Biochemist: What surface of the target does the binder cover?

Structural biologist: The target is a phage tail protein from Pseudomonas, and the modelled site lies near the start of the chain shown. It takes in strands, a short helical stretch and the adjoining loops, with aromatic and other nonpolar side chains set among charged and polar ones.

Biochemist: The target sequence is: MRRYGRVDQDRIVEFFETDGDITQMFHPSIIWAEVTDHPEVQLGWVATKTDGVWAFAAYVPPPPTEQELIDQAQLQKWQLLNGAANWLLLNSLQFKADINVATPEEQSLLHAHKLYSIAVSDIDKQPGYPATIVWPVAPY

The starting design, a 65-residue minibinder, is: SRPLRDLRRMLRNFIEALREEYRDEPGIQAALIREEFEGHAEIYRKYYPSFSRETIERIFDELMQ

Folding the sequences together gives this model.
């Protein structure tokens, strides 16, 4: 029983096992690489034919673009600020401070929460933005 | 069963390859694919002799929809 990988745009997209002549069984435009002796080959691997010999390698995705990194950072910022705002409301911490019933621990936590929220809001001002970001750690 | 799954995969790959080849001829694409299928059908019976020509054609028709 021989094992074959279908190659589409230099990538393994399907496996098929047969003892038959795979080039007769399938349309001639379909490229099949024998992987019988390559059990490590998985879907998505790169398959390259050089001088009639197939070579296989795991796929290494390209690094994200600058715009993709900015979009990821904006999503994370939005999620962190929404979480911070919701937590503050659900714990009534600002209301307690406003009417002078917050404990000293609650006042200190409120101050830390404000510093955290400002740091997250200003994430685009970090020197490494957007490629290297040090996300603030929530005090809550 | 495995023979049926293999036959369906062979036929699906056949149809998909020809849809790409004839992508610029949508008005006659189905007819061109059927003509090539009629010329290739005995290959499927060679490797899966338990299936009748009628069964192979029924599966082909199903996958063309």
């Amino acid at each position: 029983m021989r094992r074959y990988g279908r190659v589409d745009q230099d990538r393994i997209v399907e496996f098929f096992e047969t003892d038959g002549d795979i080039t007769q069984m399938f349309h001639p435009s379909i490229i099949w690489a024998e992987v019988t002796d390559h059990p490590e080959v998985q879907l998505g691997w790169v398959a390259t034919k050089t001088d009639g010999v197939w070579a296989f390698a795991a796929y290494v995705p390209p690094p994200p673009t600058e715009q993709e990194l900015i979009d990821q950072a904006q999503l994370q910022k939005w999620q962190l600020l929404n979480g911070a705002a919701n937590w503050l409301l659900l714990n009534s911490l600002q209301f307690k401070a406003d009417i002078n019933v917050a404990t000293p621990e609650e006042q200190s936590l409120l101050h830390a929460h404000k510093l955290y929220s400002i740091a997250v809001s200003d994430i685009d001002k970090q020197p490494g933005y957007p490629a290297t970001i040090v996300w603030p750690v929530a005090p809550y | 069963s495995r023979p049926l799954r293999d036959l369906r995969r062979m036929l699906r790959n056949f149809i998909e390859a020809l849809r790409e080849e004839y992508r610029d001829e949508p008005g006659i694409q189905a007819a061109l694919i059927r003509e090539e299928f009629e010329g290739h059908a005995e290959i499927y019976r060679k490797y899966y002799p338990s299936f009748s020509r009628e069964t192979i054609e029924r599966i082909f028709d199903e996958l063309m929809q």

How should I read the outcomes?

Structural biologist: Every structure and verdict reflects how a structure prediction model sees the interface, and none is a laboratory measurement. Each mutant is made from the best design so far and compared with it.

Biochemist: What happens with E36S, in the binder's second helix?

Structural biologist: It comes out behind in the prediction. Serine removes a negative charge and generally favors helices less than glutamate does. However, neither the start nor the mutant has a reliable placement on the target, so contacts cannot explain the result.

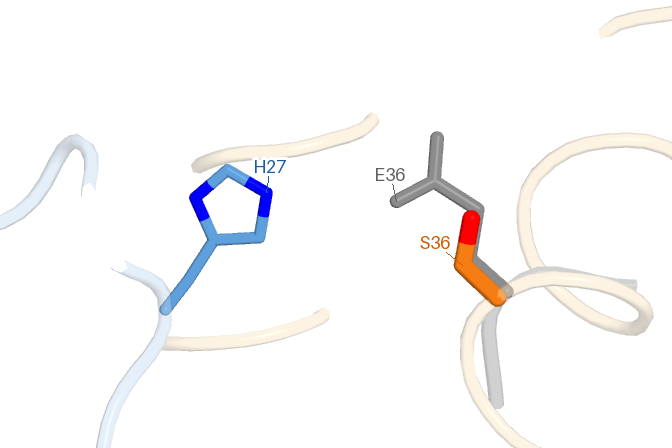
E36S near target His27, with the old side chain in gray, the new one in orange and the target's residues in blue. Dashes in these pictures mark polar contacts in a single prediction; only those that persist from model to model count as bonds in the text.

Biochemist: And Y47W, farther along that helix?

Structural biologist: The predicted effect is negative. Tryptophan keeps the position aromatic but enlarges the ring system and gives up the hydroxyl. With the docking uncertain before and after, I cannot say which difference matters.

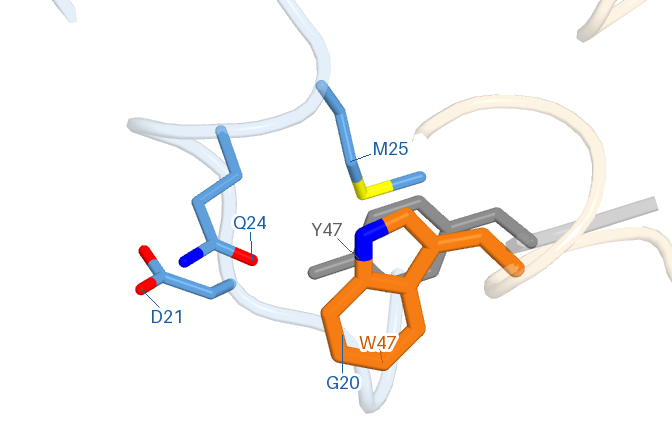
Y47W with target Gly20, Asp21, Gln24 and Met25.

Biochemist: What about R9Q, in the first helix?

Structural biologist: That is predicted to be harmful. Glutamine can still form hydrogen bonds, but it is shorter than arginine and uncharged. There is again no dependable interface to interpret.

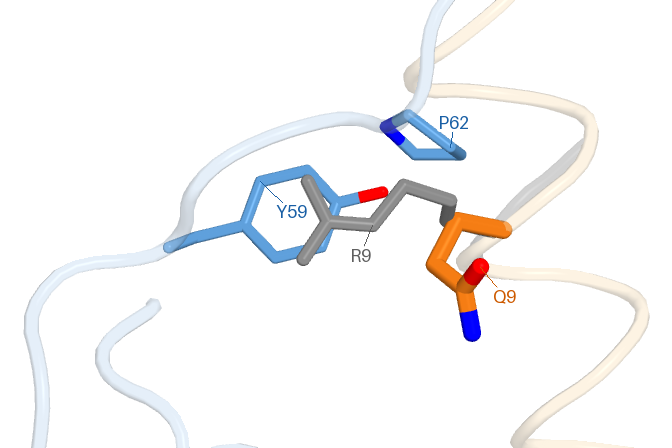
R9Q with target Tyr59 and Pro62, the old binder laid onto the new pose.

Biochemist: How does A17W/Y44F fare, with one mutation in each of those helices?

Structural biologist: The pair comes out behind in the prediction. It adds a bulky ring at binder position 17 and removes a hydroxyl at 44. The binder's placement stays unresolved, and neither mutation can be blamed separately.

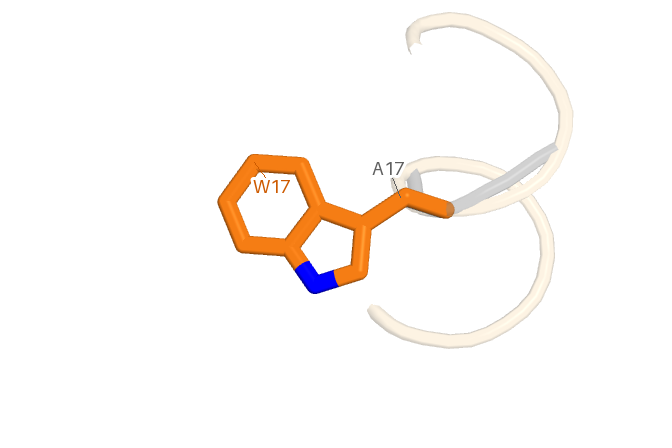
A17W, the old binder laid onto the new pose, with no target residue close enough to draw.

Biochemist: What does D6Y do, early in the first helix?

Structural biologist: Its predicted effect is negative. A small acidic side chain becomes a large aromatic one, but the binder still has no well-defined position, leaving the cause open.

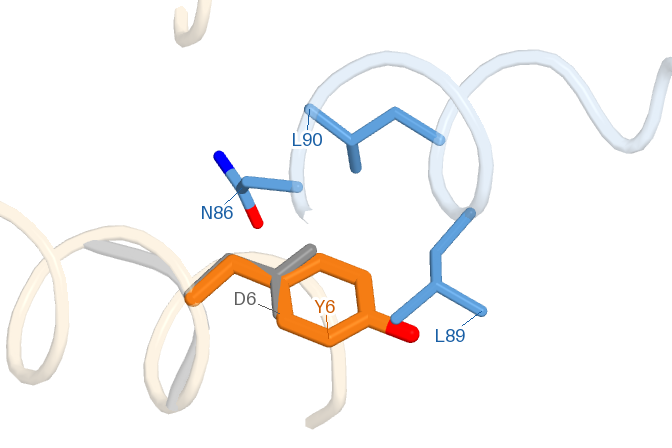
D6Y with target Asn86, Leu89 and Leu90, the old binder laid onto the new pose.

Biochemist: Back in the second helix, what about Y47Q?

Structural biologist: It is predicted to be harmful, so the start remains the best design so far. A flexible amide replaces the ring. Both glutamine and tryptophan trail tyrosine here, which suggests that its particular shape matters, although no trustworthy contacts support that yet.

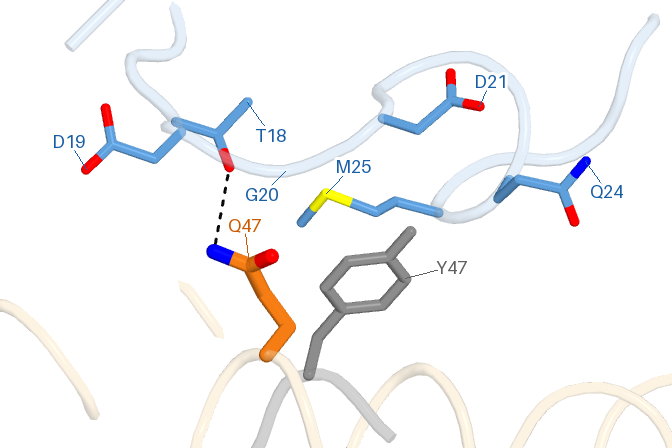
Y47Q with target Thr18, Asp19, Gly20, Asp21, Gln24 and Met25.

Biochemist: And R9Y, in the first helix?

Structural biologist: This mutant comes out ahead in the prediction and becomes the best design so far. The binder now takes a well-defined position. Its Tyr9 hydrogen-bonds to target Glu14 and rests against that residue and the target's Phe16, Phe26 and Trp32. Tyrosine plausibly suits this spot because it offers a ring to the aromatic cluster and a hydroxyl to the neighboring carboxylate.

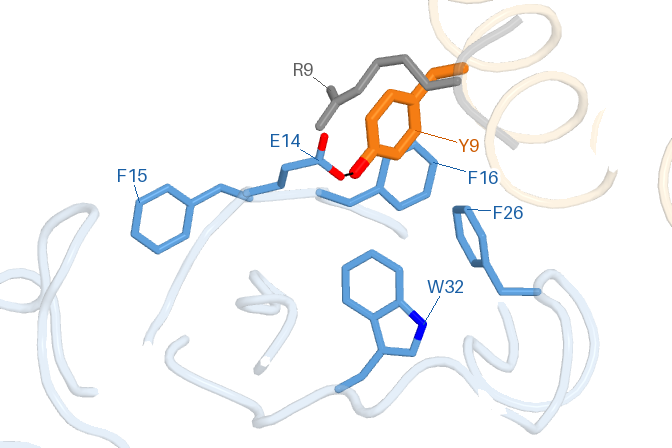
R9Y with target Glu14, Phe15, Phe16, Phe26 and Trp32.

Biochemist: With that in place, what comes of M10I/Y44L, spanning the same two helices?

Structural biologist: The predicted effect is positive, and both mutations carry forward. Binder Ile10 meets target Phe16, Met25 and Phe26, as the methionine does, while binder Leu44, like the tyrosine, only grazes Met25. Elsewhere, binder His40 and Tyr48 gain contact with target Met25, and binder Lys46 loses its hydrogen bond to target Gln24. A more rigid, branched side chain at 10 and a smaller one at 44 may let the helices settle around Met25, but the credit belongs to the pair.

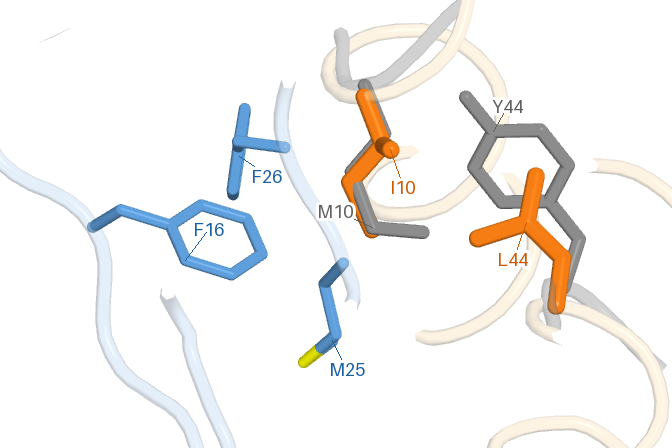
M10I/Y44L with target Phe16, Met25 and Phe26.

Biochemist: How about A17E/Y47W?

Structural biologist: It comes out far behind in the prediction, and the defined docking is lost. In the best design so far, binder Ala17 lies against target His27, while binder Tyr47 touches target Gly20 and Met25 and hydrogen-bonds to Gln24. Glutamate may crowd the first site, and tryptophan may fit the second poorly. Y47W also trails on its own in the starting design, but its share of this loss is unknown.

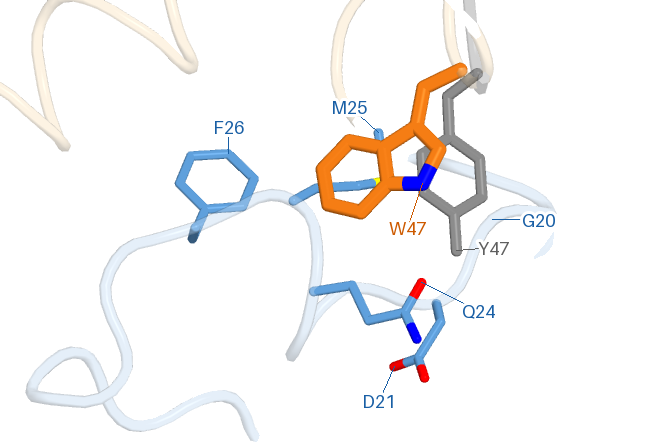
Y47W with target Gly20, Asp21, Gln24, Met25 and Phe26, the mutant laid onto the earlier design's pose.

Biochemist: What is the verdict on I10F?

Structural biologist: It is predicted to be very harmful. Binder Ile10 sits in the nonpolar patch formed by target Phe16, Met25 and Phe26, whereas the mutant cannot be placed reliably. Both isoleucine and methionine fit there, so the likely problem is the breadth and rigidity of the ring. A hydrophobic side chain still needs a matching shape.

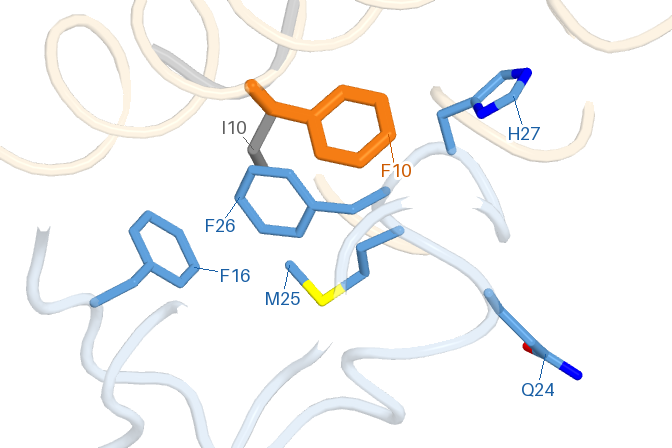
I10F with target Phe16, Gln24, Met25, Phe26 and His27, the mutant laid onto the earlier design's pose.

Biochemist: And D6R/I10M, about a helical turn apart?

Structural biologist: The predicted effect is strongly negative. Binder Asp6 and Ile10 both touch target Phe16, with Ile10 also reaching Met25 and Phe26, and after the mutations the arrangement becomes uncertain. Methionine at 10 allows a defined interface in an earlier design, which casts suspicion on the longer, oppositely charged residue at 6. This mutant cannot separate the two, though.

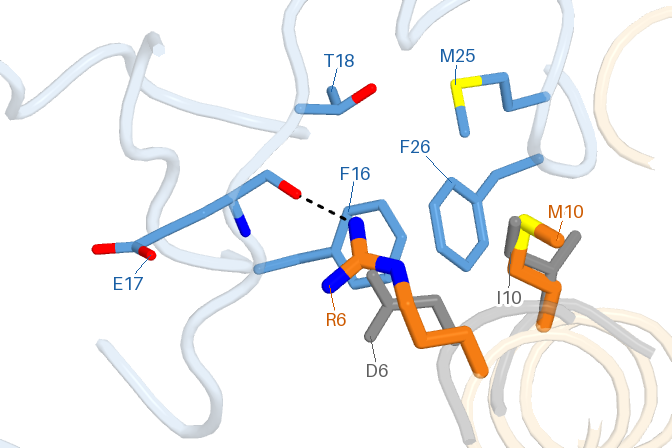
D6R/I10M with target Phe16, Glu17, Thr18, Met25 and Phe26.

Biochemist: What does N13H do, in the middle of the first helix?

Structural biologist: It is predicted to be helpful, and it is kept. Binder Asn13 hydrogen-bonds to target Arg6 and touches Phe26 and Ile30. His13 lies against all of these and hydrogen-bonds to target Glu14 instead. The imidazole ring probably helps by supplying a broader packing surface while keeping a polar group. The gain comes despite a lost hydrogen bond between binder Glu21 and target His27.

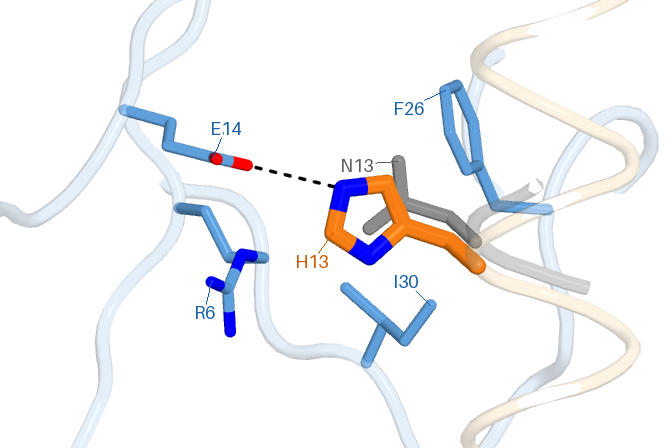
N13H with target Arg6, Glu14, Phe26 and Ile30.

Biochemist: How does Y47R compare?

Structural biologist: It comes out far behind in the prediction. Binder Arg47 forms a salt bridge with target Asp19 and still touches Met25, but it lacks tyrosine's contact with target Gly20 and hydrogen bond to Gln24. Surface salt bridges compete with water, and this one apparently cannot make up for the fit of the ring and hydroxyl. That reading also agrees with the glutamine and tryptophan results.

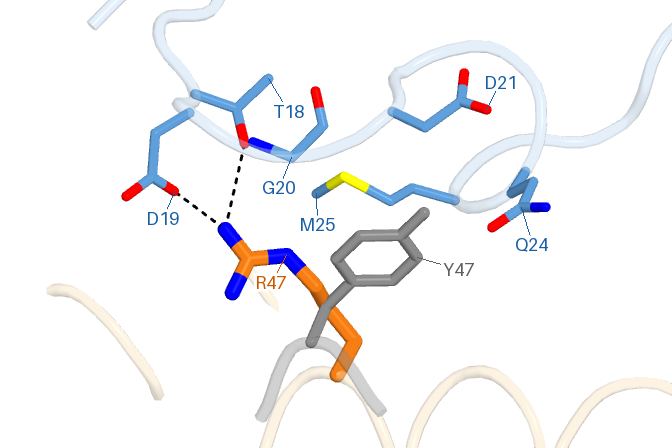
Y47R with target Thr18, Asp19, Gly20, Asp21, Gln24 and Met25.

Biochemist: What about F14M, in the first helix?

Structural biologist: The predicted effect is negative, and large. Binder Phe14 leans on target His27, in a loop, and with methionine the model no longer settles on a binding mode. A flexible chain may be a poor substitute for a flat ring against histidine. The phenylalanine might also brace the binder's own fold.

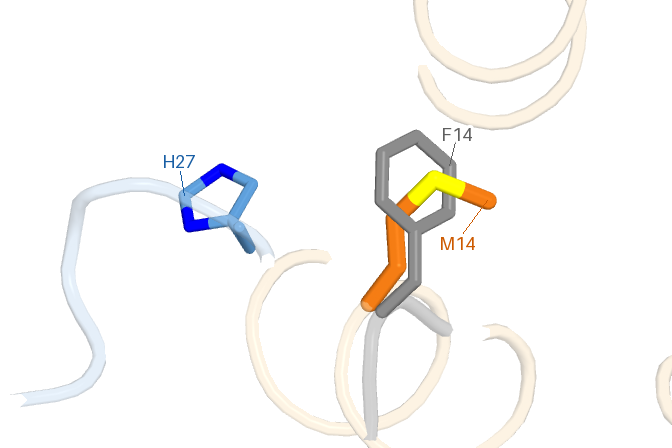
F14M with target His27, the mutant laid onto the earlier design's pose.

Biochemist: And D6W?

Structural biologist: That is predicted to be very harmful. Binder Asp6 touches target Phe16, but with tryptophan there is no credible docking to examine. An aromatic neighbor on the target does not guarantee room for another ring. Tyrosine, tryptophan and, in a pair, arginine all trail here, suggesting a preference for aspartate's small size, its negative charge, or both.

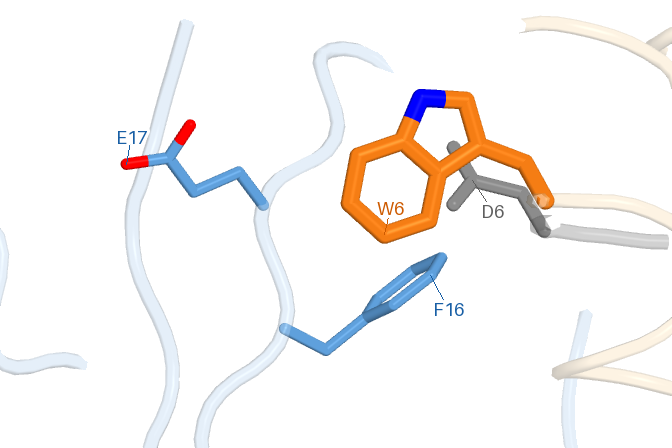
D6W with target Phe16 and Glu17.

Biochemist: What happens with R2K/L18M, toward opposite ends of the first helix?

Structural biologist: The predicted effect is about neutral, so neither is kept. Binder Arg2 makes a salt bridge with target Glu17, whereas Lys2 hydrogen-bonds to that residue's backbone. Binder Met18 touches target His27 as leucine does, and binder Glu21 regains its hydrogen bond to His27. Both swaps conserve the general chemistry, and their effects may be small or may cancel.

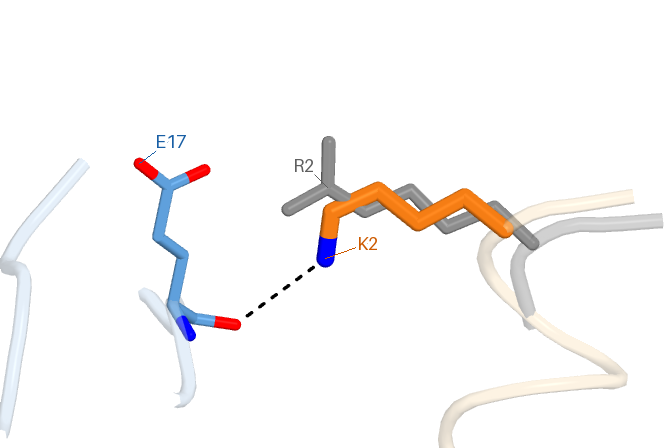
R2K with target Glu17.

Biochemist: What does Y9R do, restoring the starting residue?

Structural biologist: It comes out ahead in the prediction and is carried forward. Binder Arg9 gives up tyrosine's contacts with target Phe26 and Trp32 but still lies along Glu14 and Phe16. It forms a salt bridge with target Glu14 and a hydrogen bond to the backbone of target Phe15, while binder His13 gains packing against Glu14.

The preference at position 9 therefore depends on context. My inference is that tyrosine helps locate a poorly anchored binder, while arginine's polar interactions pay off once M10I/Y44L and N13H support the interface.

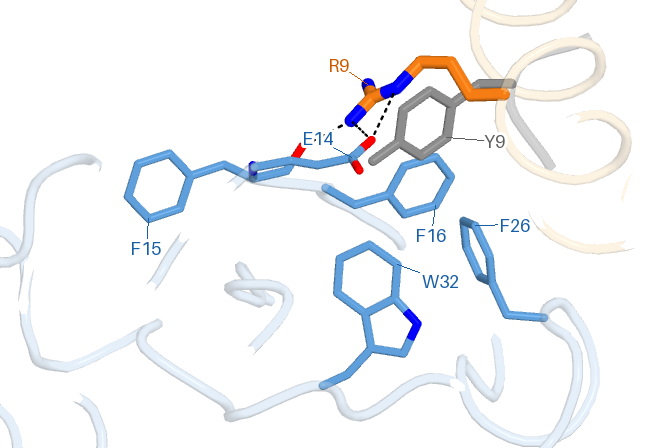
Y9R with target Glu14, Phe15, Phe16, Phe26 and Trp32.

Biochemist: And L7M, also in the first helix?

Structural biologist: It is predicted to be harmless, with no clear gain, so binder Leu7 stays. Neither side chain keeps a consistent contact with the target, which may be why exchanging similarly sized nonpolar residues matters little.

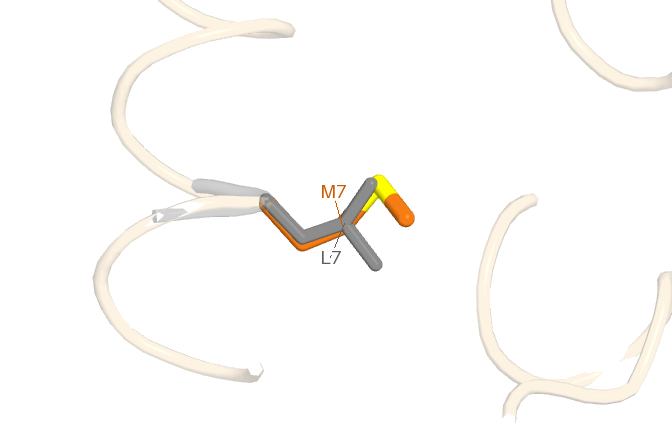
L7M, with no target residue close enough to draw.

Biochemist: Which design is best overall?

Structural biologist: The one carrying M10I/N13H/Y44L, with its original Arg9 restored. It comes out far ahead of the start in the prediction and has a confidently modelled interface. Its sequence is: SRPLRDLRRILRHFIEALREEYRDEPGIQAALIREEFEGHAEILRKYYPSFSRETIERIFDELMQ

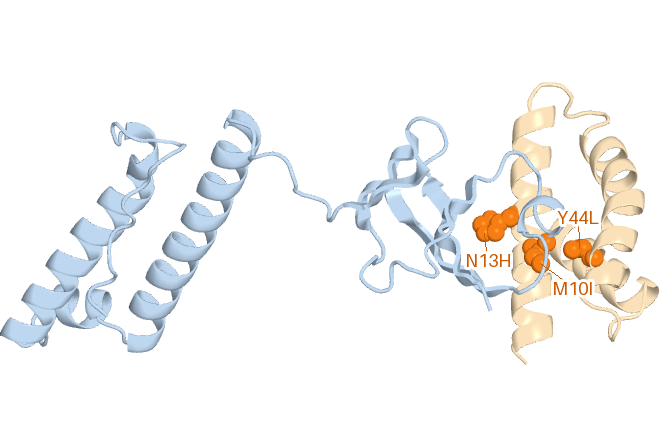
The whole final complex, with the target in pale blue, the binder in pale orange and the side chains that differ from the start as orange spheres.

Biochemist: So what does this target want from a binder?

Structural biologist: The predictions favor a closely fitted nonpolar center bordered by polar partners. On the binder's first helix, that means an aliphatic residue such as Ile10 against target Phe16, Met25 and Phe26. Beside it, a polar ring, His13, covers target Arg6, Phe26 and Ile30 and joins the positively charged Arg9 in engaging target Glu14. Binder Arg2 pairs with target Glu17, the small Asp6 touches target Phe16, and binder Phe14, Ala17 and Leu18 gather around target His27.

From the second helix and the loop beyond, binder His40, Leu44, Tyr47 and Tyr48 surround target Met25, with His40 hydrogen-bonding to its backbone. Binder Ile43 and Tyr47 meet target Gln24, and tyrosine, which both packs and hydrogen-bonds there, is favored over every replacement tried.

The predictions argue against large rings at binder positions 6 and 10, methionine in place of Phe14, and trading Tyr47 for a salt bridge. Larger residues at 17 also look unpromising, though they appear only in paired mutations. At position 9, they favor arginine over tyrosine only in the design that already carries Ile10, His13 and Leu44.